A tryptophan on the target's last helix marked one edge of the site, a largely helical surface where hydrophobic residues lay beside charged ones. The target was a helix-turn-helix domain protein from Collinsella, and the binder was an antibody Fv. Nothing was measured at the bench: every structure and every outcome was a computed prediction.

Target sequence: MQLTAKDPTAQLIDELDEVIANFKKRMAEQPMPCGSRALAFAMQAGLPPRMTYNVSDTAKYLGVDVKTLREEHKAGRLAFIIPVGQERGARIKVDEVDRWLAEN

Starting Fv: VH: QVQLVQSGAEVKKPGSSVKVSCKASGYTFNFFQMNWVRQAPGQGLEWMGWISFLIGLTYYNPKFKGRVTITADKSTSTAYMELSSLRSEDTAVYYCARTNFDTDRVYWGQGTTVTVSS VL: DIVMTQSPDSLAVSLGERATINCRSSQSLLDDDGNNWLEWYQQKPGQPPKLLIYKASNRASGVPDRFSGSGSGTDFTLTISSLQAEDVAVYYCFHTYETPDTFGGGTKVEIK

Numbering ran sequentially along each chain, and residues given without a heavy-chain or light-chain label belonged to the target. At the start, the heavy-chain loops covered hydrophobic residues including F41, L62, V64 and W100, while the light-chain loops met K67, R70 and E71. Each design was built on, and compared with, the best so far, called the template.

Heavy-chain F101->W, in CDR-H3, was predicted to be helpful. The tryptophan lay against A59 and K60 as the phenylalanine had, and heavy-chain F31 gained a contact with Y61. The larger ring may have seated the neighbouring loops better on this helix. This design became the template.

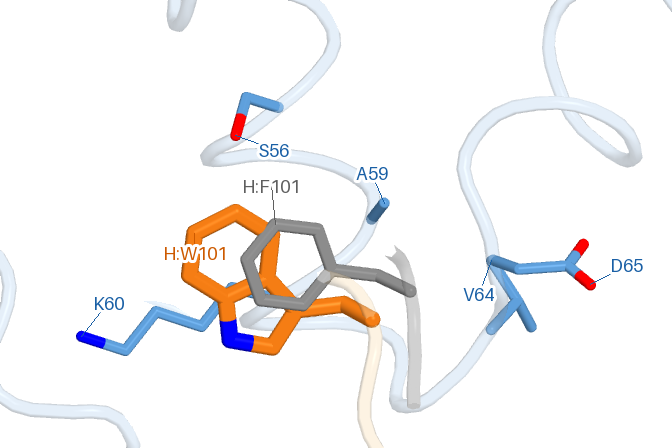
Heavy-chain F101->W, with the old side chain in gray, the new one in orange, and target S56, A59, K60, V64 and D65 in blue. Here and below, any dashes link polar atoms that lie close in one sampled model; some don't hold up in repeat predictions, and the text doesn't count them.

Pairing heavy-chain T28->Y in CDR-H1 with heavy-chain D104->Y in CDR-H3 was expected to give a weaker binder. Neither original residue had a steady contact, and only the CDR-H1 tyrosine found one, at N22. The pose shifted, separating heavy-chain F31 from Y61, heavy-chain W50 from V64 and heavy-chain W101 from A59. Those losses probably outweighed the new contact, though neither edit could be blamed alone. Both were dropped.

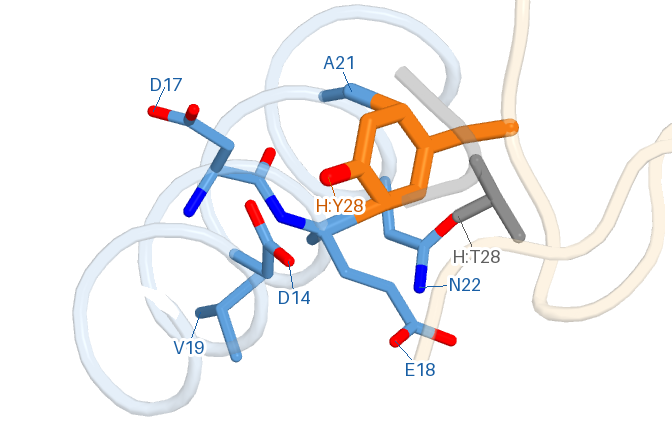
Heavy-chain T28->Y near target E18, A21 and N22.

Light-chain D32->S, in CDR-L1, was predicted to be harmful and was not kept. Aspartate and serine both merely grazed R88, so the contacts did not explain the loss.

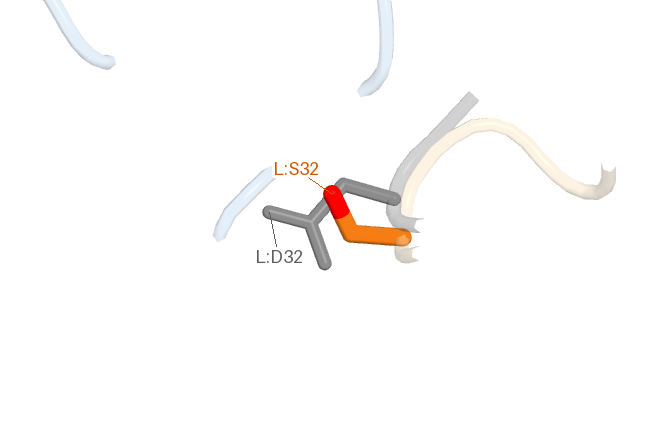
Light-chain D32->S, with no target residue close enough to draw.

A stronger binder was expected from heavy-chain F29->S in CDR-H1. The phenylalanine had rested on K24 and K25 in the starting design but had no steady partner in the template, and the serine had none either. The edit was carried forward, its benefit unexplained by any contact.

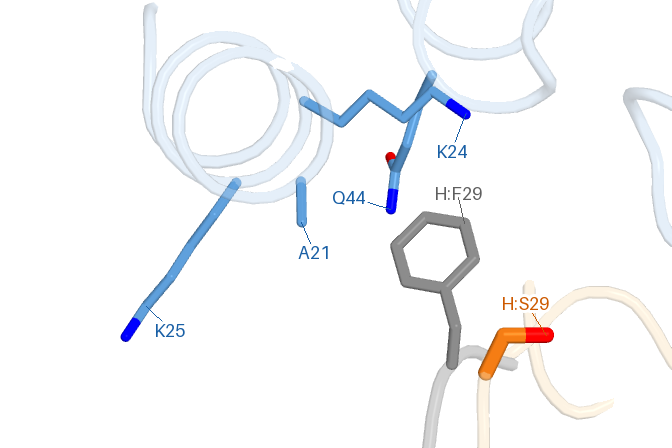
Heavy-chain F29->S with target A21, K24, K25 and Q44.

Heavy-chain Q33->R in CDR-H1 and light-chain D32->Q were together predicted to be helpful. The arginine stayed against V64 and D65, replacing the glutamine's hydrogen bonds to D65 with a salt bridge. Light-chain Q32 and light-chain D33 gained hydrogen bonds from their backbones to R88, and heavy-chain S52 bonded to the backbone of L62 and G63. Light-chain D101 also no longer sat close to the like charge of D65. The richer polar network plausibly accounted for the gain, but this design could not divide the credit. Both edits entered the template.

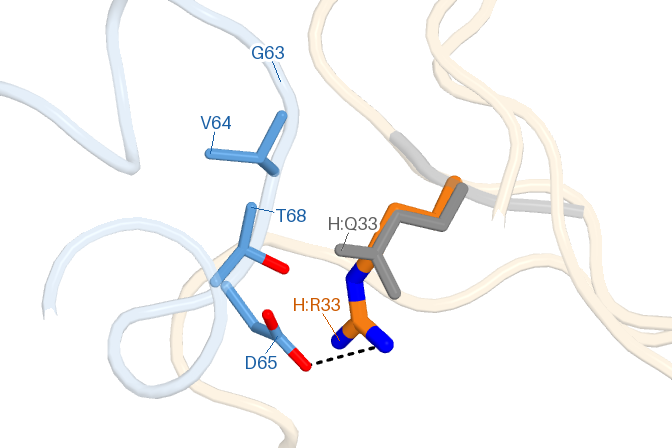
Heavy-chain Q33->R with target G63, V64, D65 and T68.

Light-chain Q32->S was predicted to be harmless. Serine kept the backbone hydrogen bond to R88, which needs no particular side chain, and added a hydrogen bond to R70 without evident benefit. The template kept glutamine.

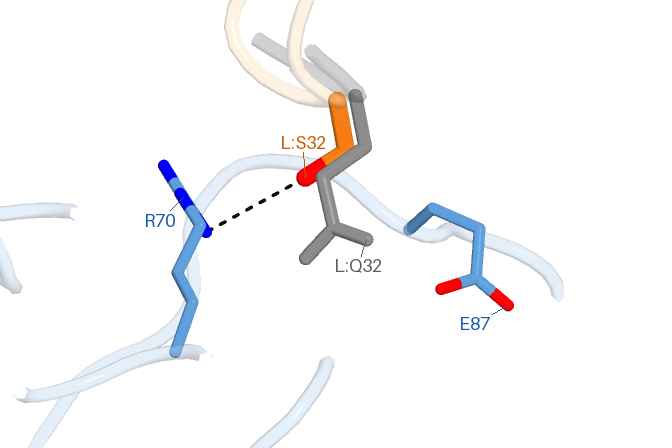
Light-chain Q32->S beside target R70 and E87.

The reversal heavy-chain W101->F was expected to make a much weaker binder. By now the tryptophan touched S56 as well as A59 and K60, whereas phenylalanine reached only the latter pair, and light-chain W37 came away from V66. The smaller ring seemed to cover too little of the helix in this template, and tryptophan stayed.

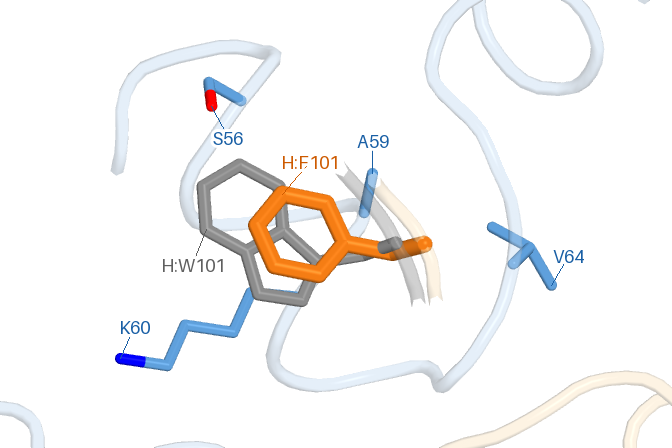
Heavy-chain W101->F with target S56, A59, K60 and V64.

Heavy-chain W101->L was predicted to be very harmful and was discarded. Leucine left S56, A59 and K60 for G63 and V64, and the pose moved. The backbone of light-chain T96 gained a hydrogen bond to K67, but heavy-chain F31 lost Q44 and Y61, and heavy-chain R33 lost V64. A broad aromatic face here apparently helped hold the whole Fv in position.

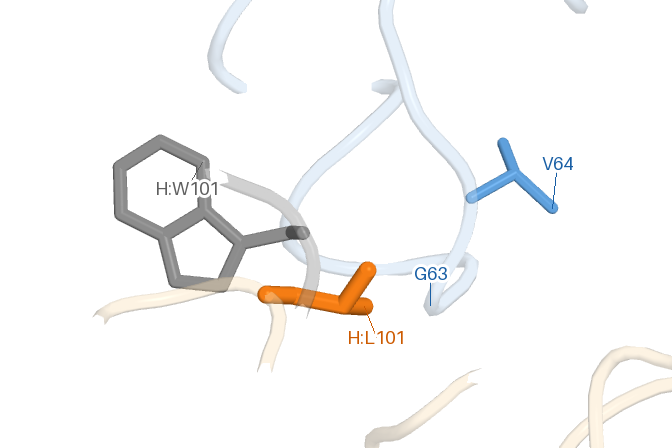
Heavy-chain W101->L near target G63 and V64, with the old binder laid onto the new pose.

With heavy-chain Y59->K in CDR-H2, the design was expected to be a stronger binder. Lysine preserved the contact with T68 and traded the tyrosine's hydrogen bond to E72 for a salt bridge with E71. Heavy-chain I55 gained contact with V64, although heavy-chain L57 left W100, light-chain Q32 lost its bond to R88, and light-chain D101 drew near D65 again. A flexible positive side chain probably suited this acidic stretch of helix. The design became the template.

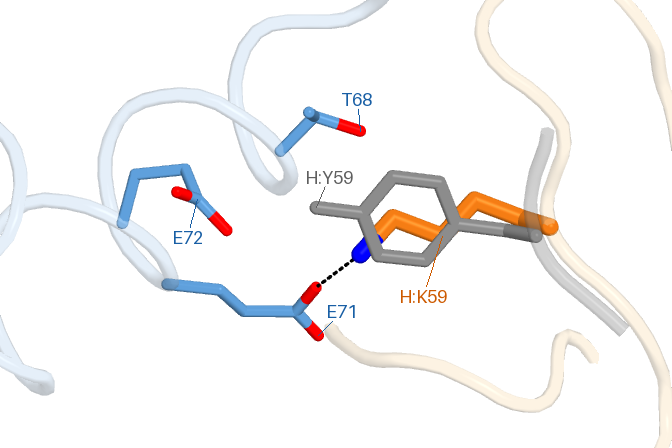
Heavy-chain Y59->K with target T68, E71 and E72.

Heavy-chain W101->F, made on this template, was predicted to be harmless. Phenylalanine could not make the hydrogen bond that tryptophan now offered S56, but this time it lay against S56 along with A59 and K60, and nothing was lost elsewhere. This suggested that covering the helix mattered more than the hydrogen bond, and that the ring size needed depended on the rest of the interface. Tryptophan was retained.

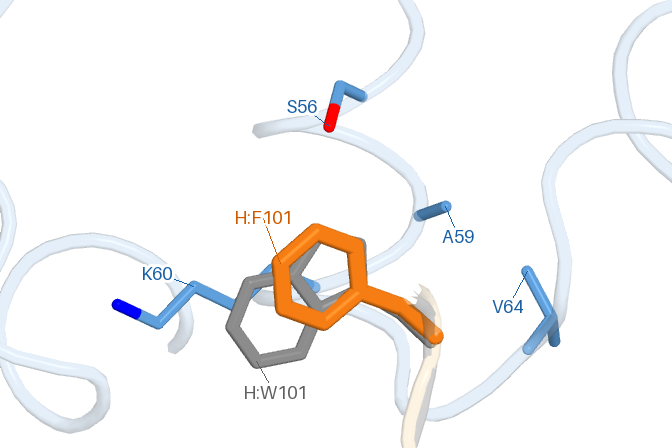
Heavy-chain W101->F beside target S56, A59, K60 and V64.

Little change in predicted binding followed heavy-chain R33->Q. Glutamine still sat on V64 and D65, with hydrogen bonds to the side chain and backbone of D65 in place of the salt bridge. Heavy-chain L57 regained W100, while heavy-chain I55 lost L62. Either polar partner seemed to satisfy D65, so the positive charge looked dispensable at this stage. The template kept arginine.

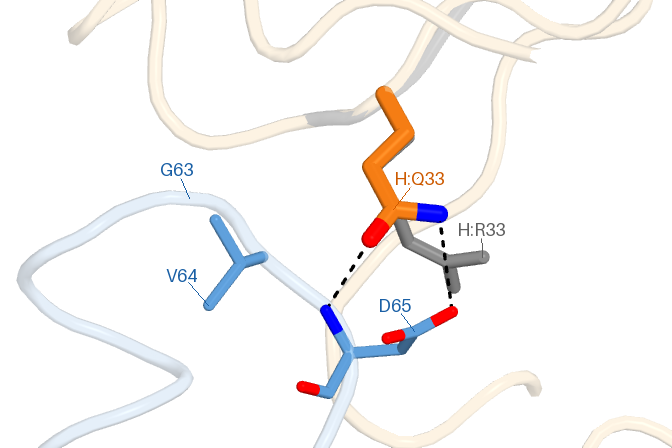
Heavy-chain R33->Q near target G63, V64 and D65, with the old binder laid onto the new pose.

Heavy-chain N30->I, in CDR-H1, was predicted to be neutral and was not adopted. Asparagine had no lasting contact and isoleucine only brushed Q44, presumably burying too little surface to matter.

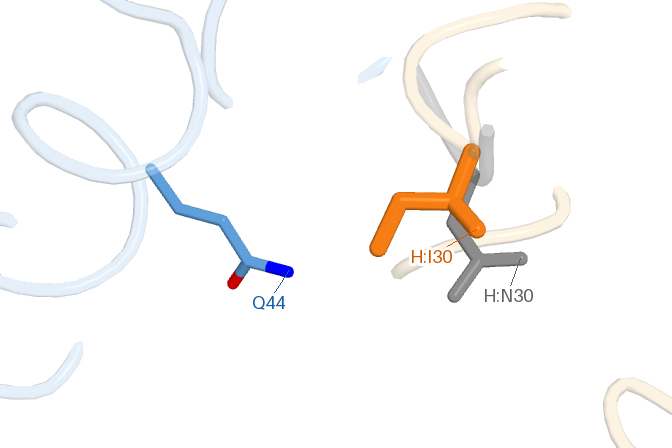
Heavy-chain N30->I near target Q44, with the old binder laid onto the new pose.

Repeating light-chain Q32->S gave a binder expected to be neither stronger nor weaker. Where glutamine had leaned on R70, serine hydrogen-bonded to it and restored the backbone bond to R88, and heavy-chain L57 returned to W100. Extra contacts again brought no clear gain, and the template stood.

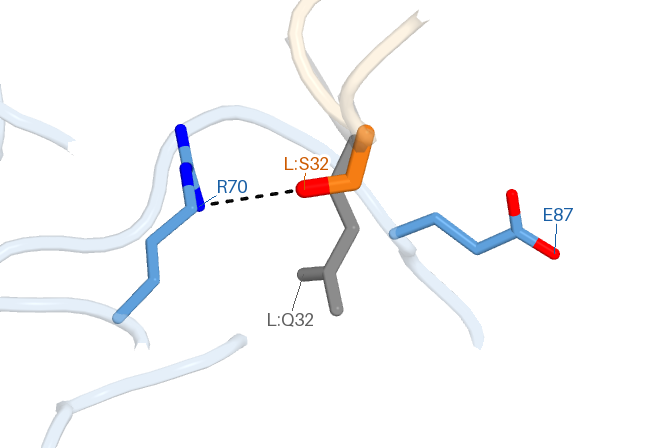
Light-chain Q32->S with target R70 and E87.

In CDR-L3, light-chain E98->G was predicted to be harmless. Both residues made only glancing contact with K67 and E71, suggesting that the glutamate contributed little. The edit was not carried forward.

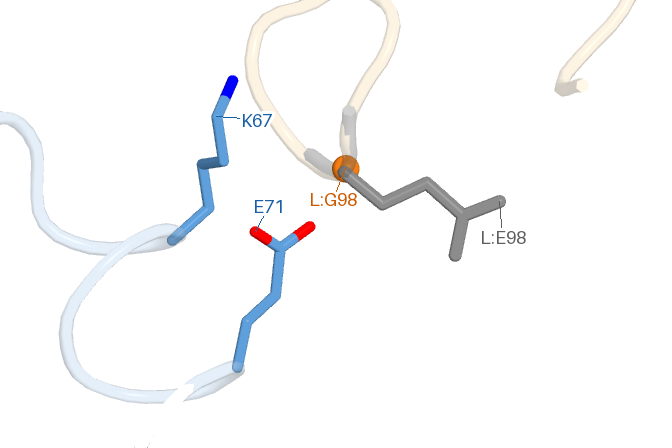
Light-chain E98->G near target K67 and E71.

The combination of heavy-chain F31->S in CDR-H1 and light-chain D33->T in CDR-L1 was predicted to be harmful. Serine exchanged the ring's packing against Q44, A45 and Y61 for a hydrogen bond to the backbone of K60. Threonine gave up the salt bridge with R70 and the backbone bond to R88, and heavy-chain W101 also lost its packing against S56. Either edit could have caused the decline, and neither was kept.

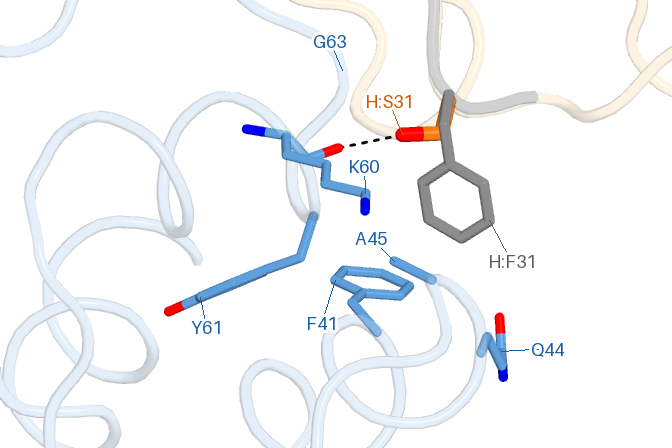
Heavy-chain F31->S with target F41, Q44, A45, K60 and Y61.

Light-chain D33->R was expected to yield a far weaker binder. Arginine hydrogen-bonded to the backbone of R88, and light-chain Q32 recovered its own bond to that residue, but the salt bridge with R70 was gone. Replacing an acid with a positive charge beside the target's arginines likely turned attraction into repulsion. Aspartate stayed.

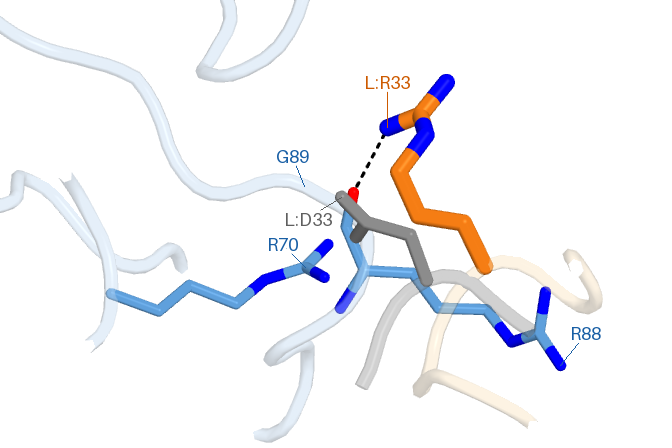
Light-chain D33->R with target R70, R88 and G89.

Light-chain T96->Y, in CDR-L3, was predicted to be harmful and was set aside. Both side chains scarcely reached K67. Light-chain Q32 regained its backbone bond to R88, and light-chain D101 was no longer close to D65. Both changes looked favorable, leaving the loss unexplained.

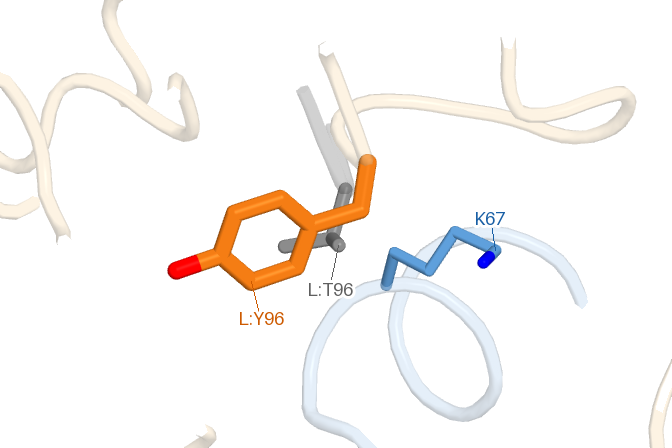
Light-chain T96->Y near target K67.

The best design overall carried heavy-chain F29->S, Q33->R, Y59->K and F101->W, together with light-chain D32->Q. It was expected to be a much stronger binder than the starting Fv, and its interface was predicted with confidence.

Final Fv: VH: QVQLVQSGAEVKKPGSSVKVSCKASGYTSNFFRMNWVRQAPGQGLEWMGWISFLIGLTKYNPKFKGRVTITADKSTSTAYMELSSLRSEDTAVYYCARTNWDTDRVYWGQGTTVTVSS VL: DIVMTQSPDSLAVSLGERATINCRSSQSLLDQDGNNWLEWYQQKPGQPPKLLIYKASNRASGVPDRFSGSGSGTDFTLTISSLQAEDVAVYYCFHTYETPDTFGGGTKVEIK

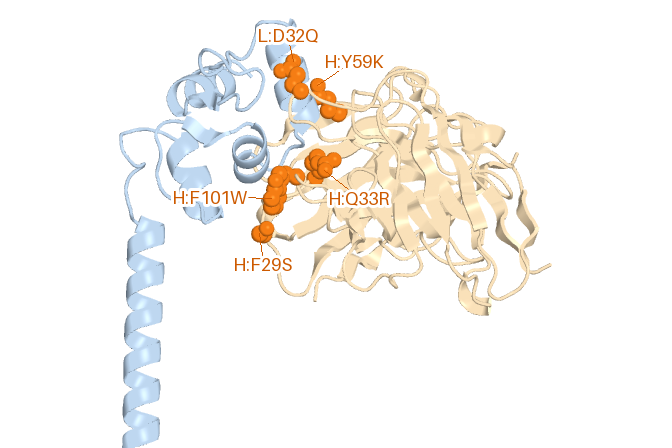
The whole final complex, with the target in pale blue, the binder in pale orange and the side chains that differed from the start as orange spheres.

The predictions favored aromatic and hydrophobic packing bordered by matched charges. Heavy-chain position 101 needed an aromatic ring over S56, A59 and K60, with tryptophan more dependable than phenylalanine. In the final model, heavy-chain F31 covered Q44, A45 and Y61, while the unedited heavy-chain W50, L54 and I55 covered the target's patch around F41, L62, V64 and W100.

Among polar positions, the predictions favored lysine at heavy-chain 59 facing E71, arginine or glutamine at heavy-chain 33 facing D65, and aspartate at light-chain 33 facing R70. Light-chain D31, T99 and D101, never varied, engaged target R70, E71 and K67 respectively. Heavy-chain 30 and light-chain 98 tolerated the edits tried, serine was preferred to phenylalanine at heavy-chain 29, and glutamine and serine served equally at light-chain 32 in the later templates. The choices to avoid were a positive charge at light-chain 33, leucine at heavy-chain 101, tyrosine at light-chain 96, and combinations that gave up central packing for a contact at the edge.